# Designing a minibinder against Cryptochrome DASH

The target is the photolyase/cryptochrome alpha/beta domain of chloroplastic/mitochondrial Cryptochrome DASH from Arabidopsis thaliana.

Target sequence: GVTILWFRNDLRVLDNDALYKAWSSSDTILPVYCLDPRLFHTTHFFNFPKTGALRGGFLMECLVDLRKNLMKRGLNLLIRSGKPEEILPSLAKDFGARTVFAHKETCSEEVDVERLVNQGLKRVGNSTKLELIWGSTM

Starting binder sequence: GKKVVEISEEEKERLAKELSKKAEEIFQEVQKAPKGDKEALSKLIKRMLRLYRIAKKYGVYNQEIKAKFSRLMTLLAERKGPNYFLDEEDQ

Here is the predicted structure of the unmutated complex.
């Protein structure tokens, strides 16, 4: 089947549990990042993990680097502008995806997006499941 | 679960070559397809998924083929909808 790998704040290849889990499966992987305008100018872009705060103006450099690193592994990166709860169900329907993998987030805005994505996946009736990977909690 | 159909090693080698040729044909058709031609792209997606199913059915789906299908699927998705373009010159 097909697995959609939804990159969120984990814009790296190294030490990425969701990428590792998706690549270890027998599924064909569709790596995707959603440029969500609702989150594009919020202060949580300045609250990236302890490895360094990324300014909104540097997000594009991170995406270029991520795509290059994925290409070294024989992959690519789909970058779509819009709401993940619209983009991911559409991709899931088009490609018959079984699963959307993503890291679990903890900020309320990002948790709300997870809920909306799950609802969107249910509405398209494709039986696609959202699987959230816990990378830093408990 | 799904069951791999047993075929000879000679048949597997021939099938793997045929699948690789057909995947390359799809890749070249995607390059020629007009951007935004959703019907043509949907047909190419269905052909790619059929090749995937055949590769799995006969046990010729390996990491090289997995990567090739992932790259082709990403290209098809880029061509079918609006994307933020970063750099496609190496595609």
């Amino acid at each position: 089947g097909v697995t959609i790998l939804w990159f969120r704040n984990d814009l790296r290849v190294l030490d990425n549990d969701a990428l590792y889990k998706a690549w270890s499966s027998s599924d064909t992987i569709l790596p995707v990042y959603c440029l969500d305008p609702r989150l594009f100018h919020t202060t949580h872009f300045f609250n990236f993990p302890k490895t360094g705060a990324l300014r909104g103006g540097f997000l594009m450099e991170c995406l270029v680097d991520l795509r290059k690193n994925l290409m070294k592994r024989g992959l690519n990166l789909l970058i779509r502008s819009g709401k993940p709860e619209e983009i991911l169900p559409s991709l899931a329907k088009d490609f018959g995806a079984r699963t959307v993998f993503a890291h679990k987030e903890t900020c309320s805005e990002e948790v709300d997006v997870e809920r909306l994505v799950n609802q969107g996946l249910k509405r398209v009736g494709n039986s696609t499941k959202l699987e959230l990977i816990w990378g830093s909690t408990m | 679960g799904k069951k791999v159909v047993e075929i000879s090693e000679e048949e597997k080698e021939r099938l793997a070559k045929e699948l690789s040729k057909k995947a390359e044909e799809i890749f070249q058709e995607v390059q020629k397809a007009p951007k935004g031609d959703k019907e043509a792209l949907s047909k190419l997606i269905k052909r790619m998924l059929r090749l995937y199913r055949i590769a799995k059915k006969y046990g010729v789906y390996n990491q090289e083929i997995k990567a090739k299908f992932s790259r082709l699927m990403t290209l098809l998705a880029e061509r079918k909808g609006p994307n933020y373009f970063l750099d496609e010159e190496d595609q």

All structures here are computed rather than measured, so every effect on binding is a prediction too.

## 1. Y61H/K66W/T74M

What does Y61H/K66W/T74M do to complex formation?

Complex formation is predicted to be strongly disfavoured, so the starting design remains the incumbent, the best so far. In that design, binder loop residue Y61 hydrogen-bonds to target T28. On binder helix 3, K66 bonds to the backbone of target W23 and S25, and T74 rests against target N76 and L78. Tryptophan cannot reproduce lysine's flexible amine, which may matter, but the candidate has no reliable pose to show which mutation is responsible.

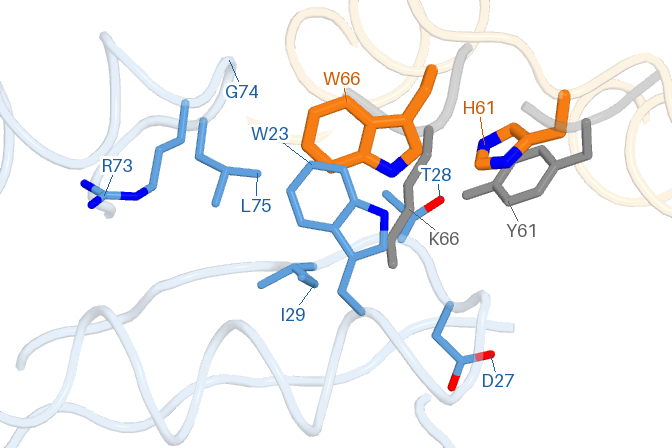
K66W and Y61H near target W23, T28 and I29, with old side chains gray, new ones orange and target residues blue. In every panel, a dashed line is a polar contact in that particular model; only those that persist from model to model count as bonds in the text.

## 2. R71N/M73W/P82Y

How does R71N/M73W/P82Y fare against the target?

It is predicted to fare worse than the incumbent and is dropped. On the incumbent's helix 3, R71 bonds to the backbone of target G74, and M73 lies against target V2, T28, L30 and F95. Binder loop residue P82 only grazes the target. Asparagine may be too short or tryptophan too bulky, though the new pose is too uncertain to tell.

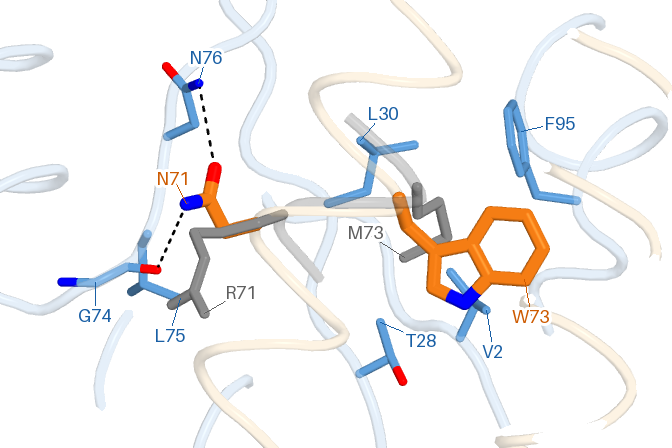
M73W and R71N near target L30, G74, L75 and F95.

## 3. M73A

Is M73A expected to be affinity-enhancing, affinity-reducing or neutral?

It is predicted to be affinity-enhancing and becomes the incumbent. Alanine keeps the contact with target F95 while giving up V2, T28 and L30. Elsewhere, binder Y52 gains a hydrogen bond to target D27, binder F69 meets target T28, and binder Y84 leaves target M60. This lone mutation suggests that a small side chain lets the helices settle more comfortably, even though it touches less of the target itself.

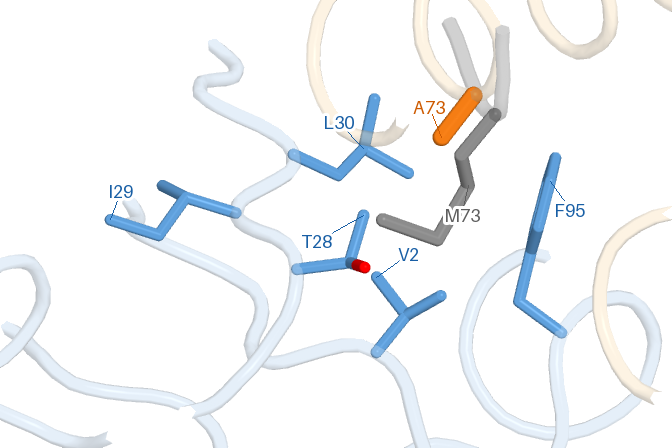
M73A near target V2, T28, L30 and F95.

## 4. I45R/Q63Y/E88Y

How does I45R/Q63Y/E88Y affect formation of the complex?

The complex is predicted to be much less favoured, and the incumbent stays. Its I45, on helix 2, touches target F95, its Q63, on helix 3, hydrogen-bonds to target W23, and its loop residue E88 has no stable partner. Putting charged arginine beside a hydrophobic ring is a plausible cost, as is replacing the glutamine, but no dependable pose separates them.

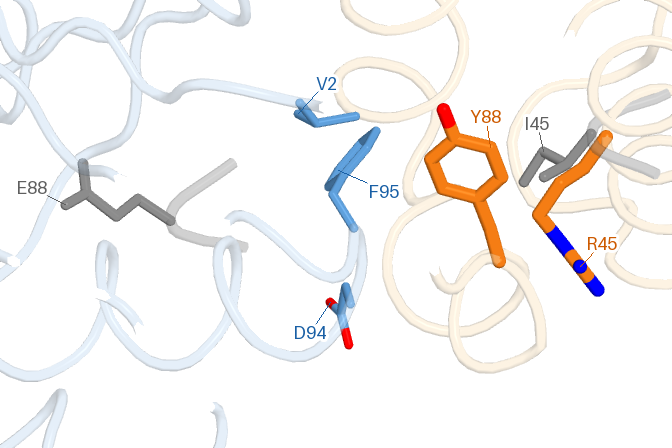
E88Y and I45R with target V2, D94 and F95, the old binder laid onto the new pose.

## 5. S70V/A73M/Y84F

How does S70V/A73M/Y84F compare with the incumbent?

It fares far worse in the prediction and is set aside. Binder S70, on helix 3, hydrogen-bonds to the backbone of target I29, and valine has no hydroxyl to offer. The candidate also restores the less favoured methionine at 73 and removes the hydroxyl from loop residue Y84, which touches target S81. With its placement unresolved, these remain possible causes.

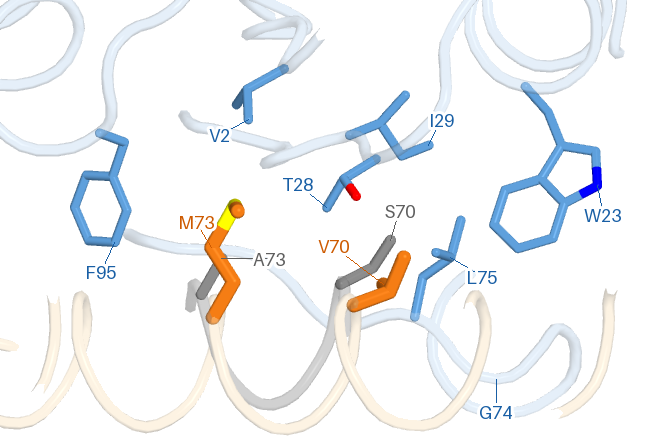
S70V and A73M near target T28, I29 and F95.

## 6. I45R/K56M/S70V

Which way is I45R/K56M/S70V expected to move affinity?

It is computed to be strongly affinity-reducing, so nothing carries forward. Binder K56, on helix 2, hydrogen-bonds to target S26, a role methionine cannot fill. The other mutations again disturb the binder's contacts with target F95 and I29. Losing polar anchors could explain why no convincing pose emerges, although none of these mutations is tested alone.

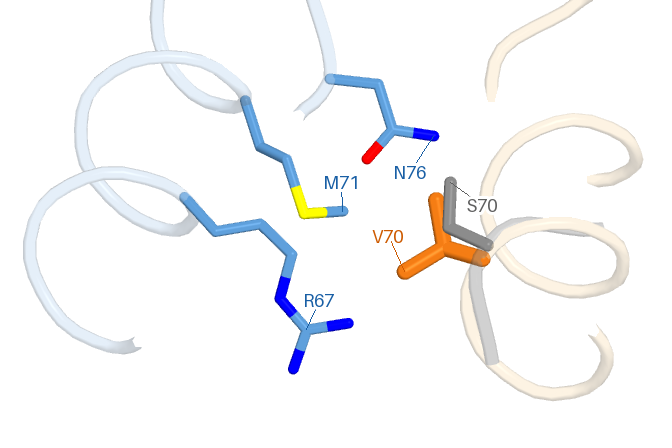
S70V with target R67, M71 and N76, the old binder laid onto the new pose.

## 7. R71Q/P82E/F85M

What happens to complex formation with R71Q/P82E/F85M?

It is predicted to be essentially unaffected, and the incumbent stays. Binder Q71 keeps arginine's contacts with target G74 and L75 and adds a hydrogen bond to the G74 backbone. In the binder's loop, E82 makes a backbone hydrogen bond with target R80, while position 85 stays unengaged. Binder Y61 and K66 gain bonds to the target backbone, but Y61 and F69 lose packing. The gains and losses may simply cancel.

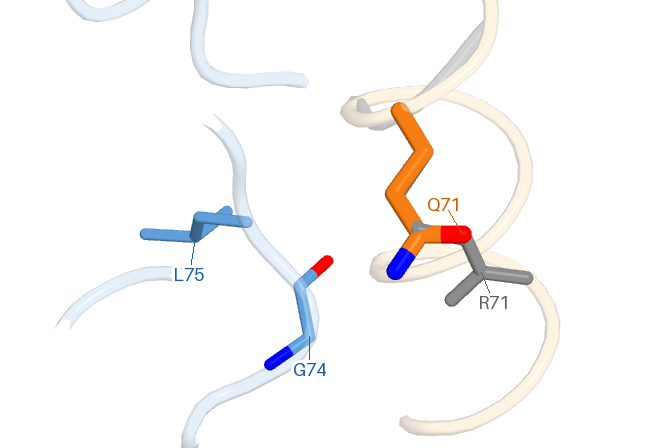
R71Q beside target G74 and L75.

## 8. Y52M/Y61H/E88Y

How does the Y52M/Y61H/E88Y candidate fare?

It is predicted to fare better and takes over as incumbent. On binder helix 2, M52 trades tyrosine's hydrogen bonds to target G1 and D27 for packing against G1, V2 and T28. Binder H61 gives up the bonds to target T28, while Y88 reaches target M60, where glutamate had no steady partner. Binder S70 and T74 lose packing against target I29 and L30, respectively.

The new nonpolar contacts may outweigh the lost hydrogen bonds, but the credit belongs to the set. Y61H and E88Y also appear in losing candidates, a reminder that a combination says little about each member.

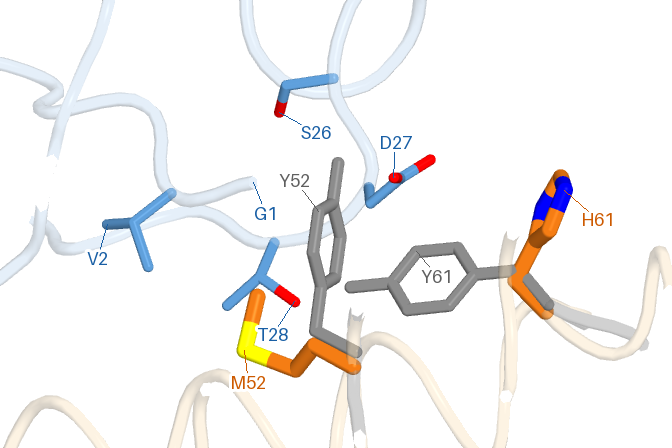
Y52M and Y61H near target G1, V2, D27 and T28.

## 9. T74L/A77F

How should the modelled effect of T74L/A77F on affinity be classed?

It is slightly affinity-enhancing in the prediction, and both helix 3 mutations are kept. Binder L74 retains threonine's contacts with target N76 and L78 and adds L30 and L77. Binder F77 extends beyond alanine's partners, target L78 and F95, to R80, S90, L91 and D94. Larger nonpolar side chains seem to suit this leucine-rich patch, though the gain is modest for so much new contact. Binder M52 meanwhile loses touch with target G1.

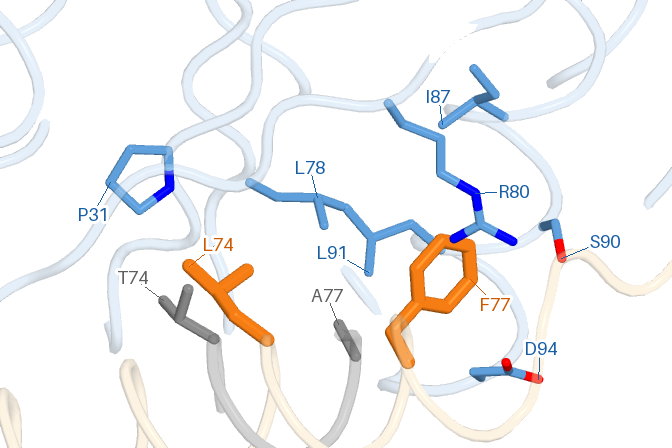
A77F and T74L near target L78, R80, L91 and D94.

## 10. K66N/P82Y

What is the outlook for complex formation with K66N/P82Y?

Formation is predicted to be heavily disfavoured, so the incumbent holds. Its K66 bonds to the backbone of target S25, and its P82 leans on target R80. Asparagine may not span the gap, and replacing proline may loosen the loop. The candidate cannot be placed reliably, so neither idea is confirmed.

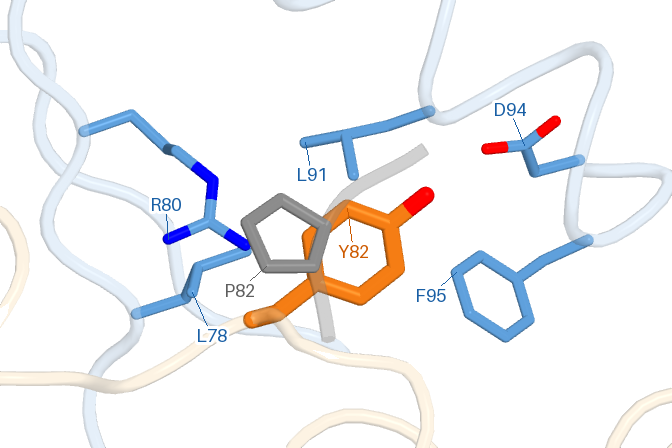
P82Y with target L78, R80 and D94, the old binder laid onto the new pose.

## 11. F77R

How does F77R fare relative to the incumbent?

It is predicted to fare far worse, and phenylalanine stays. The binder's ring sits among target L78, L91 and F95, whereas the arginine candidate finds no settled pose. Although target D94 offers an opposite charge, burying arginine in a largely hydrophobic patch near target R80 is probably costly. Alanine is tolerated here, which points to the added charge or length more than the missing ring.

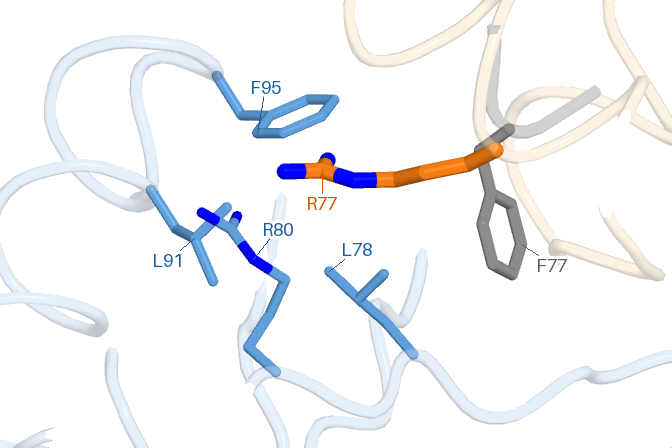
F77R with target L78, R80, L91 and F95, the old binder laid onto the new pose.

## 12. K66W/L74M/N83Y

Does K66W/L74M/N83Y raise, lower or preserve predicted affinity?

It lowers predicted affinity sharply and is discarded. The mutations replace the binder lysine that bonds to target S25, the leucine that lies against target L30 and L78, and a loop asparagine that merely brushes target S90. Every candidate replacing K66 loses heavily, which hints that its bond matters, but other mutations always accompany it and this pose is again uncertain.

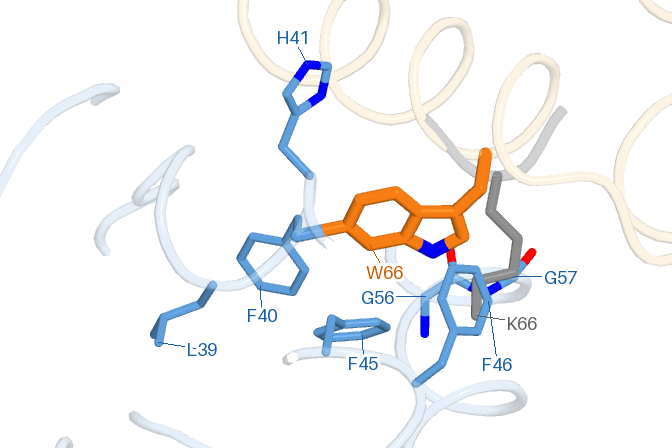
K66W with target F40, H41, F45 and F46, the old binder laid onto the new pose.

## 13. Q63K/E78Q

How does complex formation respond to Q63K/E78Q?

It is predicted to be strongly disfavoured, leaving the incumbent in place. On binder helix 3, Q63 touches target W23 and E78 touches target L78. Both mutations make the binder more positive, which might be unwelcome at a site containing target R73 and R80. There is no trustworthy new pose, and the old contacts do not explain so large a loss.

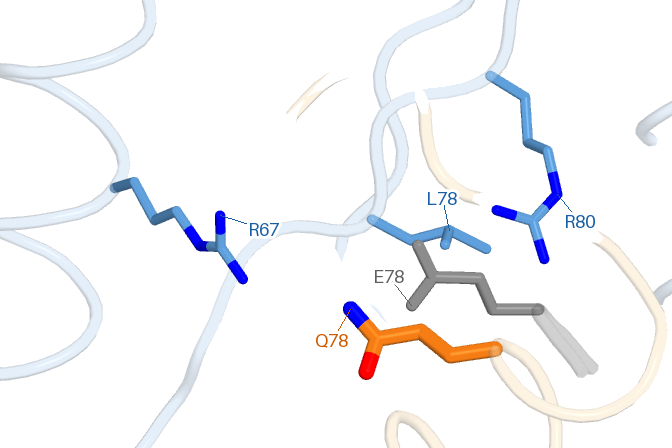
E78Q near target R67, L78 and R80.

## 14. E18I/A73M/L74M

How does E18I/A73M/L74M do against the target?

It fares far worse by prediction and is not kept. Binder E18, on helix 1, has no lasting target contact, while binder A73 and L74 both meet target L30. Adjacent methionines may crowd this spot, consistent with the gain from M73A, but the pose is unresolved and E18I cannot be excluded.

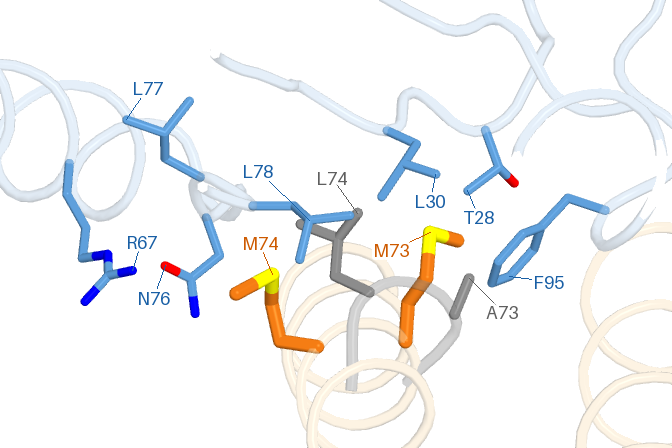
L74M and A73M near target L30, N76, L78 and F95.

## The resulting design

The best design overall is candidate 9, carrying Y52M/Y61H/M73A/T74L/A77F/E88Y. It is predicted to bind far better than the start, with a confidently modelled interface.

Final sequence: GKKVVEISEEEKERLAKELSKKAEEIFQEVQKAPKGDKEALSKLIKRMLRLMRIAKKYGVHNQEIKAKFSRLALLLFERKGPNYFLDYEDQ

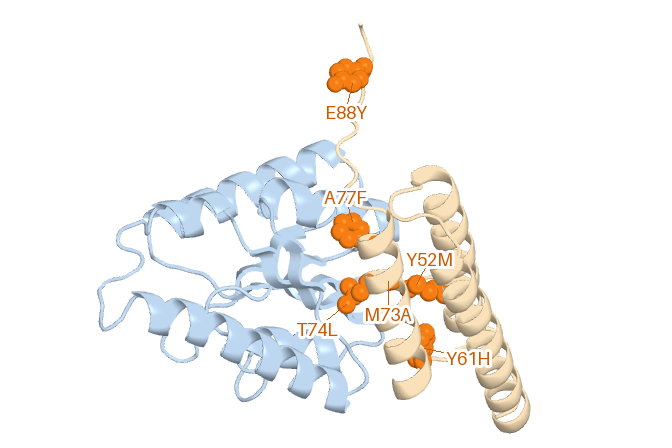
The whole final complex, with the target pale blue, the binder pale orange and side chains that differ from the start as orange spheres.

## What does this target want from a binder?

The predictions favour a hydrophobic face around target L30, L78, L91 and F95. Binder helix 2 supplies I45, M48 and L49 against F95. Helix 3 does best with small alanine at 73, and slightly better again with leucine at 74 and phenylalanine at 77 together.

Polar contacts border this face: binder K66, S70 and R71 bond to the backbone of target S25, I29 and G74, respectively, and binder K80 forms a salt bridge with target D94. Glutamine also appears acceptable at 71. Y52M/Y61H/E88Y helps as a set, although M52 and Y88 are not among the final model's contacts.

The predictions argue most directly against arginine at binder position 77 and methionine at 73. On weaker evidence, from combinations only, they also discourage replacing K66, S70 or Q63, and introducing I45R, E78Q, P82Y or methionine at 74.